Researcher: The target is a bacterial putative restriction endonuclease domain-containing protein.

Target sequence: MNLTIKDVERLQQNLQEEQHDYQIELQEGHILLMGPSDIESSEIGAQLIFLLKLWVNPRKLGRIFDSSGGFIMPNSDLRAPDVSFVAAARLKRTLRDFAELVPDLVVEIKSKTDRISKLEEKVKLFLELGARVGMLINPDELTVIVYRLHGEVEVLAGEDKLTIVELFPGWEVAISELWPPVFE

Starting nanobody, numbered sequentially along the chain: QVQLQESGGGLVMTGGSLRLSCAVSGRTRLINQLAWFRQAPGKEREFVSGMLPLLEKTYSADSVKDRFTISRDKTKNTVYLQMNSLKPEDTAVYYCAALTGGYITTEFRPEDYNYWGQGTQVTVSS

In silico complex, binder last:
Amino acid sequence: MNLTIKDVERLQQNLQEEQHDYQIELQEGHILLMGPSDIESSEIGAQLIFLLKLWVNPRKLGRIFDSSGGFIMPNSDLRAPDVSFVAAARLKRTLRDFAELVPDLVVEIKSKTDRISKLEEKVKLFLELGARVGMLINPDELTVIVYRLHGEVEVLAGEDKLTIVELFPGWEVAISELWPPVFE
Amino acid sequence: QVQLQESGGGLVMTGGSLRLSCAVSGRTRLINQLAWFRQAPGKEREFVSGMLPLLEKTYSADSVKDRFTISRDKTKNTVYLQMNSLKPEDTAVYYCAALTGGYITTEFRPEDYNYWGQGTQVTVSS
Repeated sequence: MNLTIKDVERLQQNLQEEQHDYQIELQEGHILLMGPSDIESSEIGAQLIFLLKLWVNPRKLGRIFDSSGGFIMPNSDLRAPDVSFVAAARLKRTLRDFAELVPDLVVEIKSKTDRISKLEEKVKLFLELGARVGMLINPDELTVIVYRLHGEVEVLAGEDKLTIVELFPGWEVAISELWPPVFE
Repeated sequence: QVQLQESGGGLVMTGGSLRLSCAVSGRTRLINQLAWFRQAPGKEREFVSGMLPLLEKTYSADSVKDRFTISRDKTKNTVYLQMNSLKPEDTAVYYCAALTGGYITTEFRPEDYNYWGQGTQVTVSS
């Protein structure tokens, strides 16, 4: 028997009683509790959000979310992508709840324990469910893979420019800007 | 480390009742499943009744679901199996088990469990 969003809400209430900080997803009727991410993937996510907000916020294009935001998918999954964007027209005011929509952009950032093939499956699932663009950021290979509709896949590395013209016409950043710096 | 200790087994007549207890100790935070399994001679260990403690939901195998009830006393960290209307085919060693880590699911598969008690014998005579 599959677990549901109601079960996730009950779990959240019970974990709050014990004051635990867990991230919760609902994947095909199973609940996954996730602890904190490694700080590398977290830093890359923060950097991407910053670069996106520099463009998105002045132009009022929509909303950007970090890894804590929950989205209820058409297949009844509850997913929290590492970075997401929702166009302004689709969510004119924010919610004090999970959002019943698939983000326009979904980004997954590979952590130390992730398997790249599983992340690719996740990104492709988001596209099947309604996302317009998916991204897979792999710090192990220093690559960004952009997935678009109809099987289009673009692999970026080095000083290649990341563009997402479907959502952010005129925006571009070099892939090299995403990686955590080394300080002296 | 989770430690499990069963008690309450014994000999009972067909139609009778018995209540098994399982004391749960050690690092008991975030147990995904607590369950009773049983094993009759020459047979594989099978699911009897289980629960998802974090969701406070309970489940029983079809063969026992109108007769057996799993419950928990949080203050004593004890899990119970109330067995009513016992039949000779209920004769088995009953094991308490705990599953930590991984996904929370409604499937209670013995191969997934990482902690087991020693077992307690239940014998139902005609």

Modeller: Every structure here, and every gain, loss or tie, is a computational estimate rather than a measurement.

Researcher: What does L54Y do in the binder's CDR2?

Modeller: Its predicted effect is neutral, so the starting design remains the reference. Leu54 packs against the target's Leu11. Tyr54 covers more of that helix, adding Asn14, Leu15 and Glu18, and hydrogen-bonds to His20. However, the binder's Leu30 loses target Tyr22, and its Leu55 loses Leu3 and a backbone hydrogen bond to Arg10, which may cancel the gain.

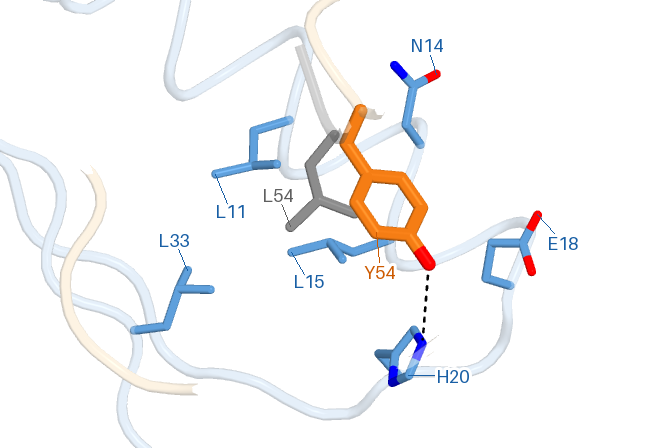
L54Y near target Leu11, Asn14, Leu15, Glu18 and His20, with the old side chain gray, the new one orange and target residues blue. Throughout, dashed lines are the polar contacts of just the one model drawn; the text follows the consensus of the predictions, so the two can differ.

Researcher: And R29T+G102L, in CDR1 and CDR3?

Modeller: This design outperforms the reference in silico and replaces it. Thr29 gives up arginine's hydrogen bond to target His20. Where glycine had no steady contact, Leu102 packs against the target's Tyr22 and Leu33 and pairs with the Leu33 backbone. Covering that hydrophobic patch plausibly explains the gain, though neither substitution is tested alone.

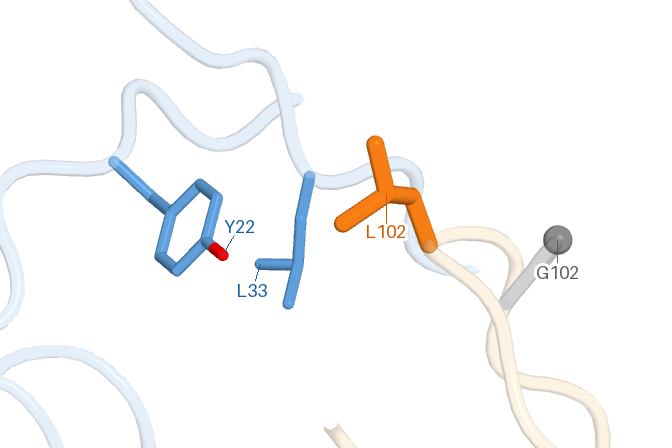
G102L beside target Tyr22 and Leu33.

Researcher: What about T106S in CDR3?

Modeller: Predicted binding is about the same, and the reference stays. Serine keeps the hydrogen bond to the backbone of target Met1 but, lacking threonine's methyl group, stops packing against Met1 and Leu3. That packing seems dispensable.

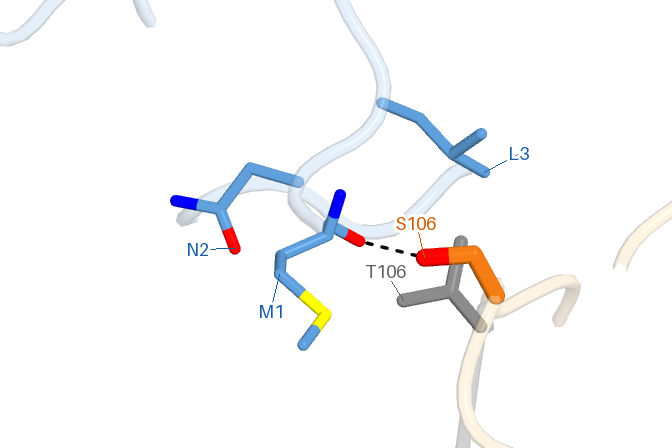
T106S near target Met1, Asn2 and Leu3.

Researcher: How does L52W+L102D fare?

Modeller: It is predicted to bind far worse. In CDR2, Leu52 only grazes target Leu3, whereas Trp52 rests on Met1. Asp102 keeps its contacts with target Leu33 but loses Tyr22. A charge on this hydrophobic patch is probably costly, although the bulky tryptophan may contribute.

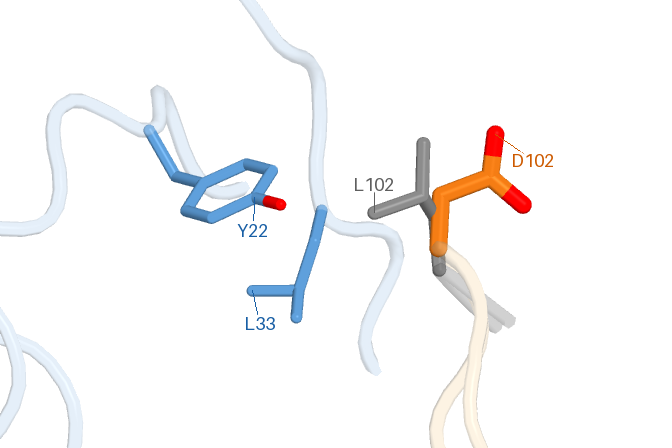
L102D beside target Tyr22 and Leu33.

Researcher: What happens with L55V+T106S?

Modeller: The pair is computed to be favorable and becomes the reference. Val55 keeps the target's Asp7 and Leu11 while releasing Leu3 and Arg10. The binder's Leu52 now packs on Leu3, and its Glu56 engages Arg10 and Asn14. Since T106S alone is neutral, valine is the likely cause, perhaps letting CDR2 settle differently against the helix.

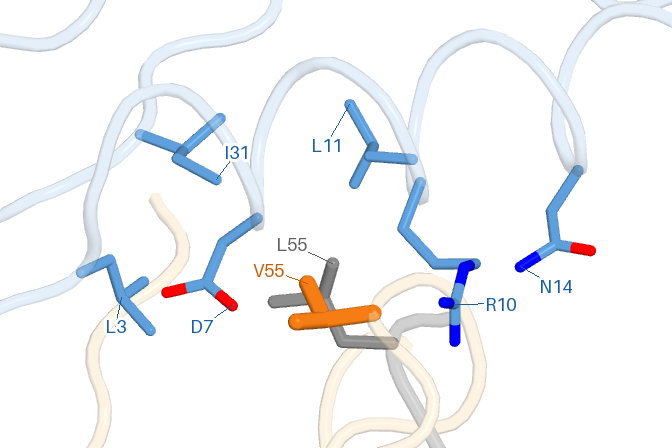
L55V among target Leu3, Asp7, Arg10, Leu11 and Asn14.

Researcher: And Y103F+S106G, both in CDR3?

Modeller: The predicted effect is neutral, leaving the reference in place. Phe103 still packs on target His30, without tyrosine's hydrogen bond. Gly106 loses serine's bond to the Met1 backbone and only brushes the target. Neither hydroxyl appears essential.

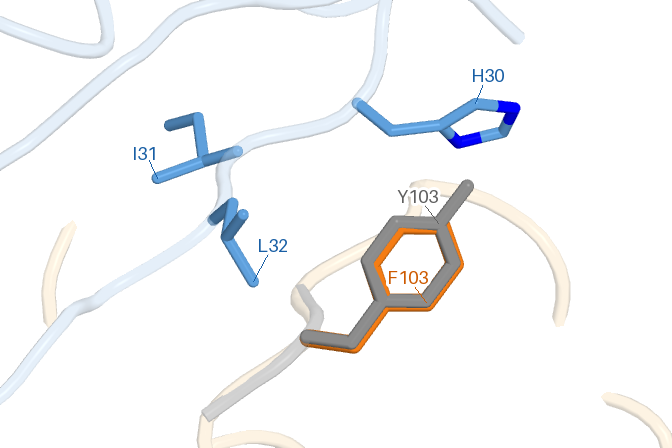
Y103F along target His30, Ile31 and Leu32.

Researcher: What does L30Y+E56N give?

Modeller: It underperforms in silico by a wide margin. In CDR1, Tyr30 keeps leucine's packing on target Tyr22, adds a hydrogen bond to it and reaches His20. Uncharged Asn56, however, loses glutamate's salt bridge to target Arg10 and its hydrogen bond to Asn14. That loss is a plausible cause, but the larger ring could also be responsible.

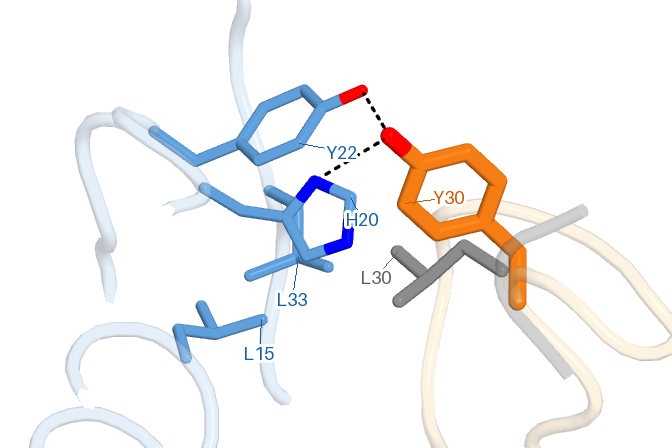
L30Y near target Leu15, His20, Tyr22 and Leu33.

Researcher: How about V55D+Y59V in CDR2?

Modeller: The predicted effect is strongly negative. In the reference, Val55 lies against target Asp7 and Leu11, and Tyr59 against Met1. The variant cannot be placed reliably, so its contacts are unknown. Aspartate might be repelled by Asp7 and suit Leu11 poorly, and shrinking Tyr59 could matter too.

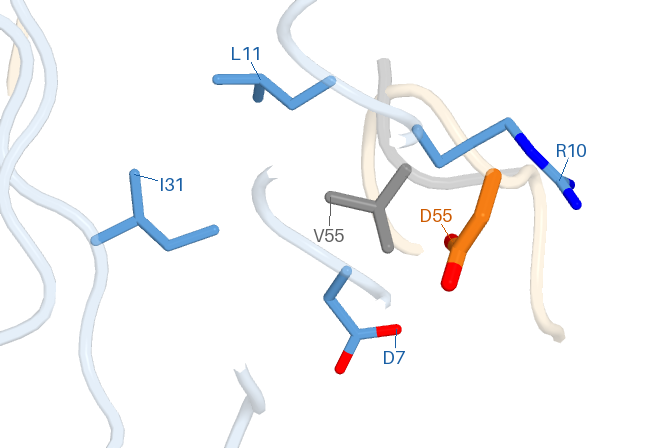
V55D, laid onto the earlier design's pose, near target Asp7, Arg10, Leu11 and Ile31.

Researcher: What does L54Y do on the current reference?

Modeller: Here it is predicted to bind better, and it is carried forward. Leu54 packs on target Leu11 and Leu15. Tyr54 extends that packing to Asn14 and Glu18, hydrogen-bonds to Glu18 and adds a backbone bond to Leu11. This time no contacts are lost elsewhere, suggesting that the intervening substitutions let the ring fit.

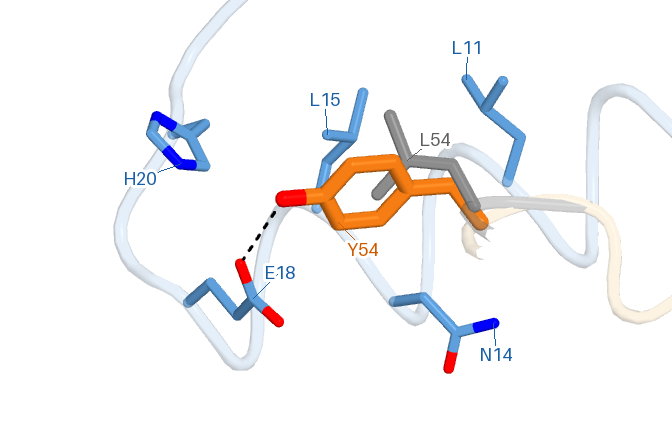
L54Y against target Leu11, Asn14, Leu15, Glu18 and His20.

Researcher: And T29R+Y103T?

Modeller: The design ties in silico, so the reference holds. Binder position 29 has no steady contact with either side chain. Thr103 loses tyrosine's packing and hydrogen bond with target His30 and merely skims that strand, so the ring seems to contribute little.

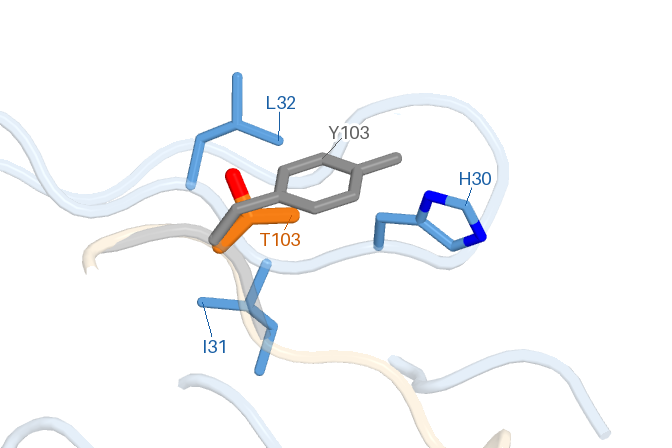
Y103T along target His30, Ile31 and Leu32.

Researcher: What comes of Y54I+I104M?

Modeller: It is computed to be highly unfavorable. Ile54 keeps target Leu11 and Leu15 but loses Glu18 and the packing on Asn14. In CDR3, Met104 retains the packing and backbone pairing with target Ile31 while trading Leu33 for Leu11. Either reduced helix coverage or a poorer fit against the strand could explain the drop.

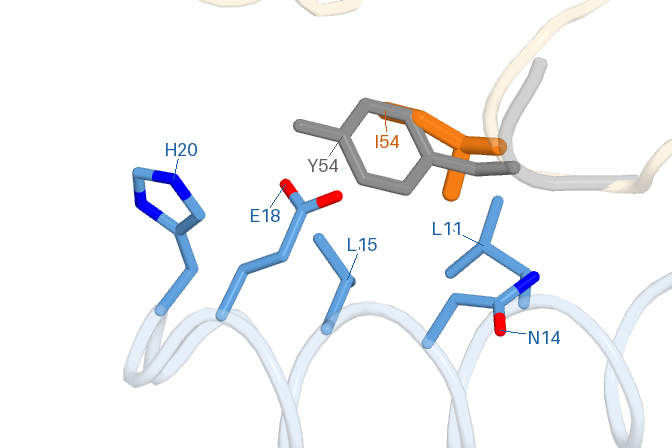
Y54I near target Leu11, Asn14, Leu15 and Glu18.

Researcher: What about Y103T+S106T?

Modeller: Predicted binding hardly changes, and neither substitution is kept. Thr103 again lets go of most contact with target His30. Thr106 keeps the bond to the target's Met1 backbone and restores packing on Met1 and Leu3. Both positions seem to accept small residues.

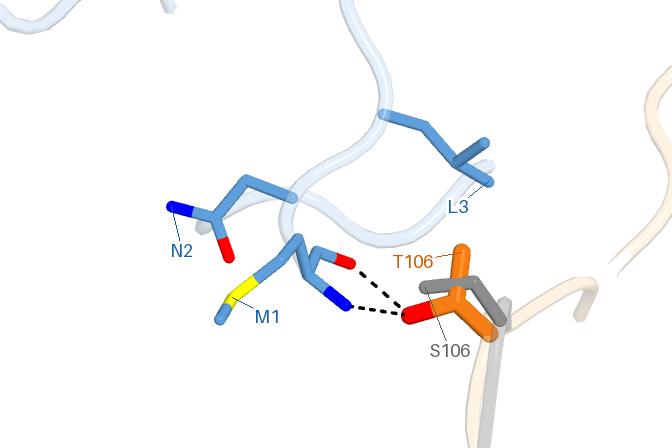
S106T near target Met1, Asn2 and Leu3.

Researcher: And L30I+Y103M?

Modeller: This performs on par with the reference in silico and does not replace it. Ile30 preserves leucine's packing on target Tyr22 and adds His20, while Met103 makes only glancing contact with target His30. A similarly sized hydrophobic residue apparently serves at position 30.

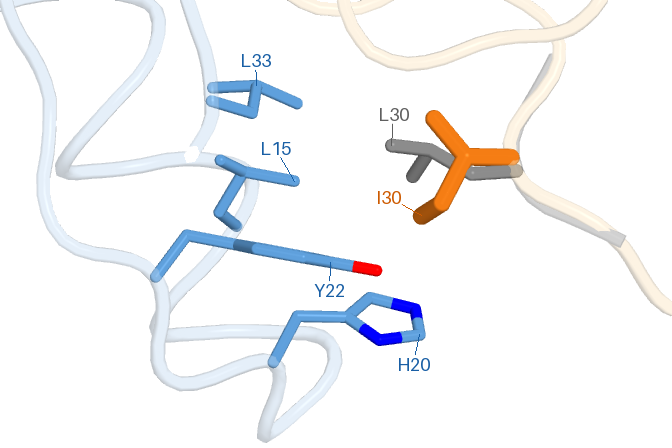
L30I near target Leu15, His20, Tyr22 and Leu33.

Researcher: How does L30A+Y54W compare?

Modeller: The predicted effect is negative. Ala30 no longer reaches target Tyr22. Trp54 covers the same helix residues as tyrosine, plus His20, but lacks the hydrogen bonds to Glu18 and the Leu11 backbone. Losses at either position may outweigh the broader ring's packing.

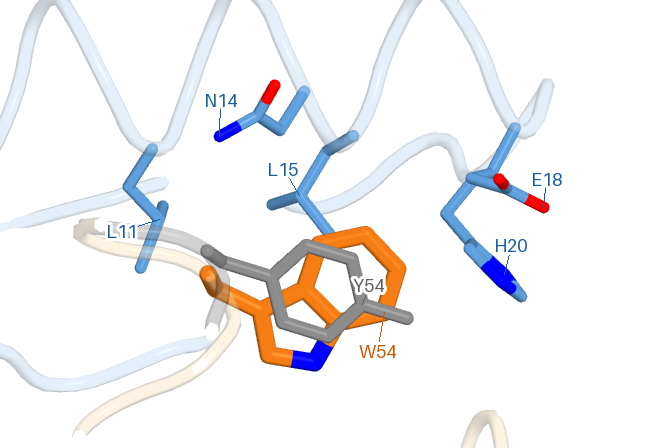
Y54W against target Leu11, Asn14, Leu15, Glu18 and His20.

Researcher: What does L102W+S106L do?

Modeller: It is predicted to bind much worse. Trp102 keeps leucine's contacts with target Tyr22 and Leu33. Leu106 trades the hydrogen bond to target Met1 for packing on Met1, Asn2 and Leu3. Glycine loses that bond without apparent cost, so the contacts don't explain the drop. Excess bulk at either position is one possibility.

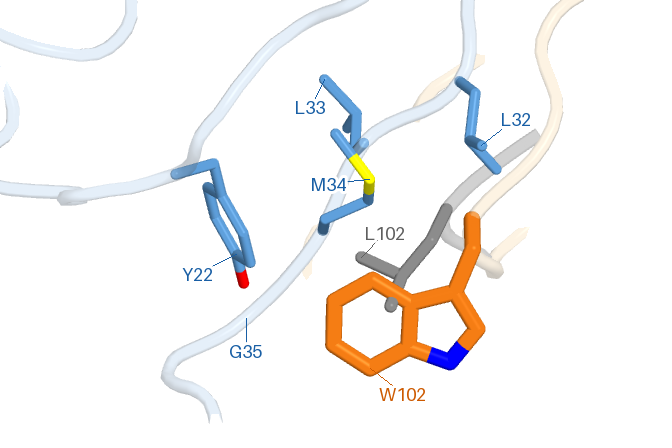
L102W near target Tyr22, Leu32, Leu33, Met34 and Gly35.

Researcher: And L30G+Y54L?

Modeller: This design underperforms badly in silico. Gly30 loses target Tyr22, and Leu54 gives up Glu18, the packing on Asn14 and the backbone bond to Leu11. Restoring leucine undoes an earlier predicted gain, and removing the side chain at position 30 probably adds to the cost.

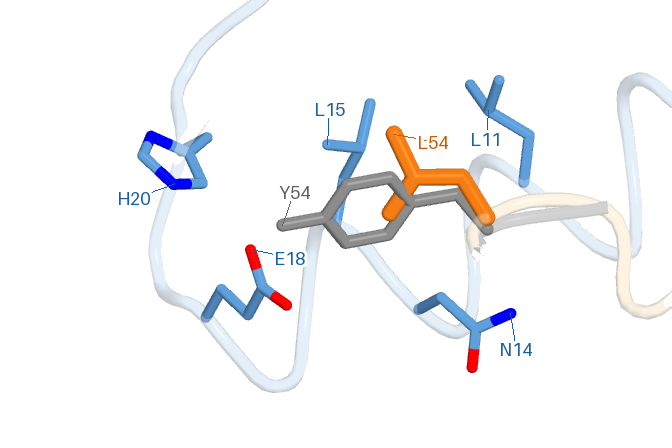
Y54L near target Leu11, Asn14, Leu15 and Glu18.

Researcher: Which design is best overall?

Modeller: The one carrying R29T+L54Y+L55V+G102L+T106S. It is predicted to bind far better than the start, with a confidently modelled interface.

Its sequence: QVQLQESGGGLVMTGGSLRLSCAVSGRTTLINQLAWFRQAPGKEREFVSGMLPYVEKTYSADSVKDRFTISRDKTKNTVYLQMNSLKPEDTAVYYCAALTGLYITSEFRPEDYNYWGQGTQVTVSS

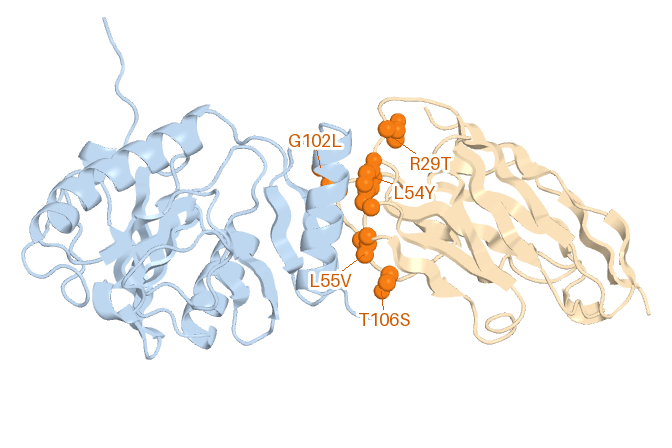
The final complex, with the target pale blue, the binder pale orange and side chains that differ from the start as orange spheres.

Researcher: What does this target want from a binder?

Modeller: The predictions favor CDR2 covering the target's helix, with Tyr54 spanning Leu11 to Glu18 and a compact Val55 against Asp7 and Leu11. Tyrosine's advantage depends on the surrounding sequence. Complementary charges flank these residues: binder Glu56 by target Arg10, Lys57 by Asp7, and framework Lys74 by Glu18.

Along the target's strand, they favor medium-sized hydrophobic residues, with Leu102 and Ile104 pairing with the backbones of Leu33 and Ile31. Leucine or isoleucine at binder position 30 covers target Tyr22. Binder positions 29 and 103 are tolerant, and 106 accepts serine, threonine or glycine.

The predictions disfavor designs with aspartate at 55 or 102, extra bulk at 52, 102 or 106, a much smaller or larger residue at 30, or loss of Tyr54, Glu56, Tyr59 or Ile104. These warnings come from paired substitutions, so each one's individual cost is uncertain.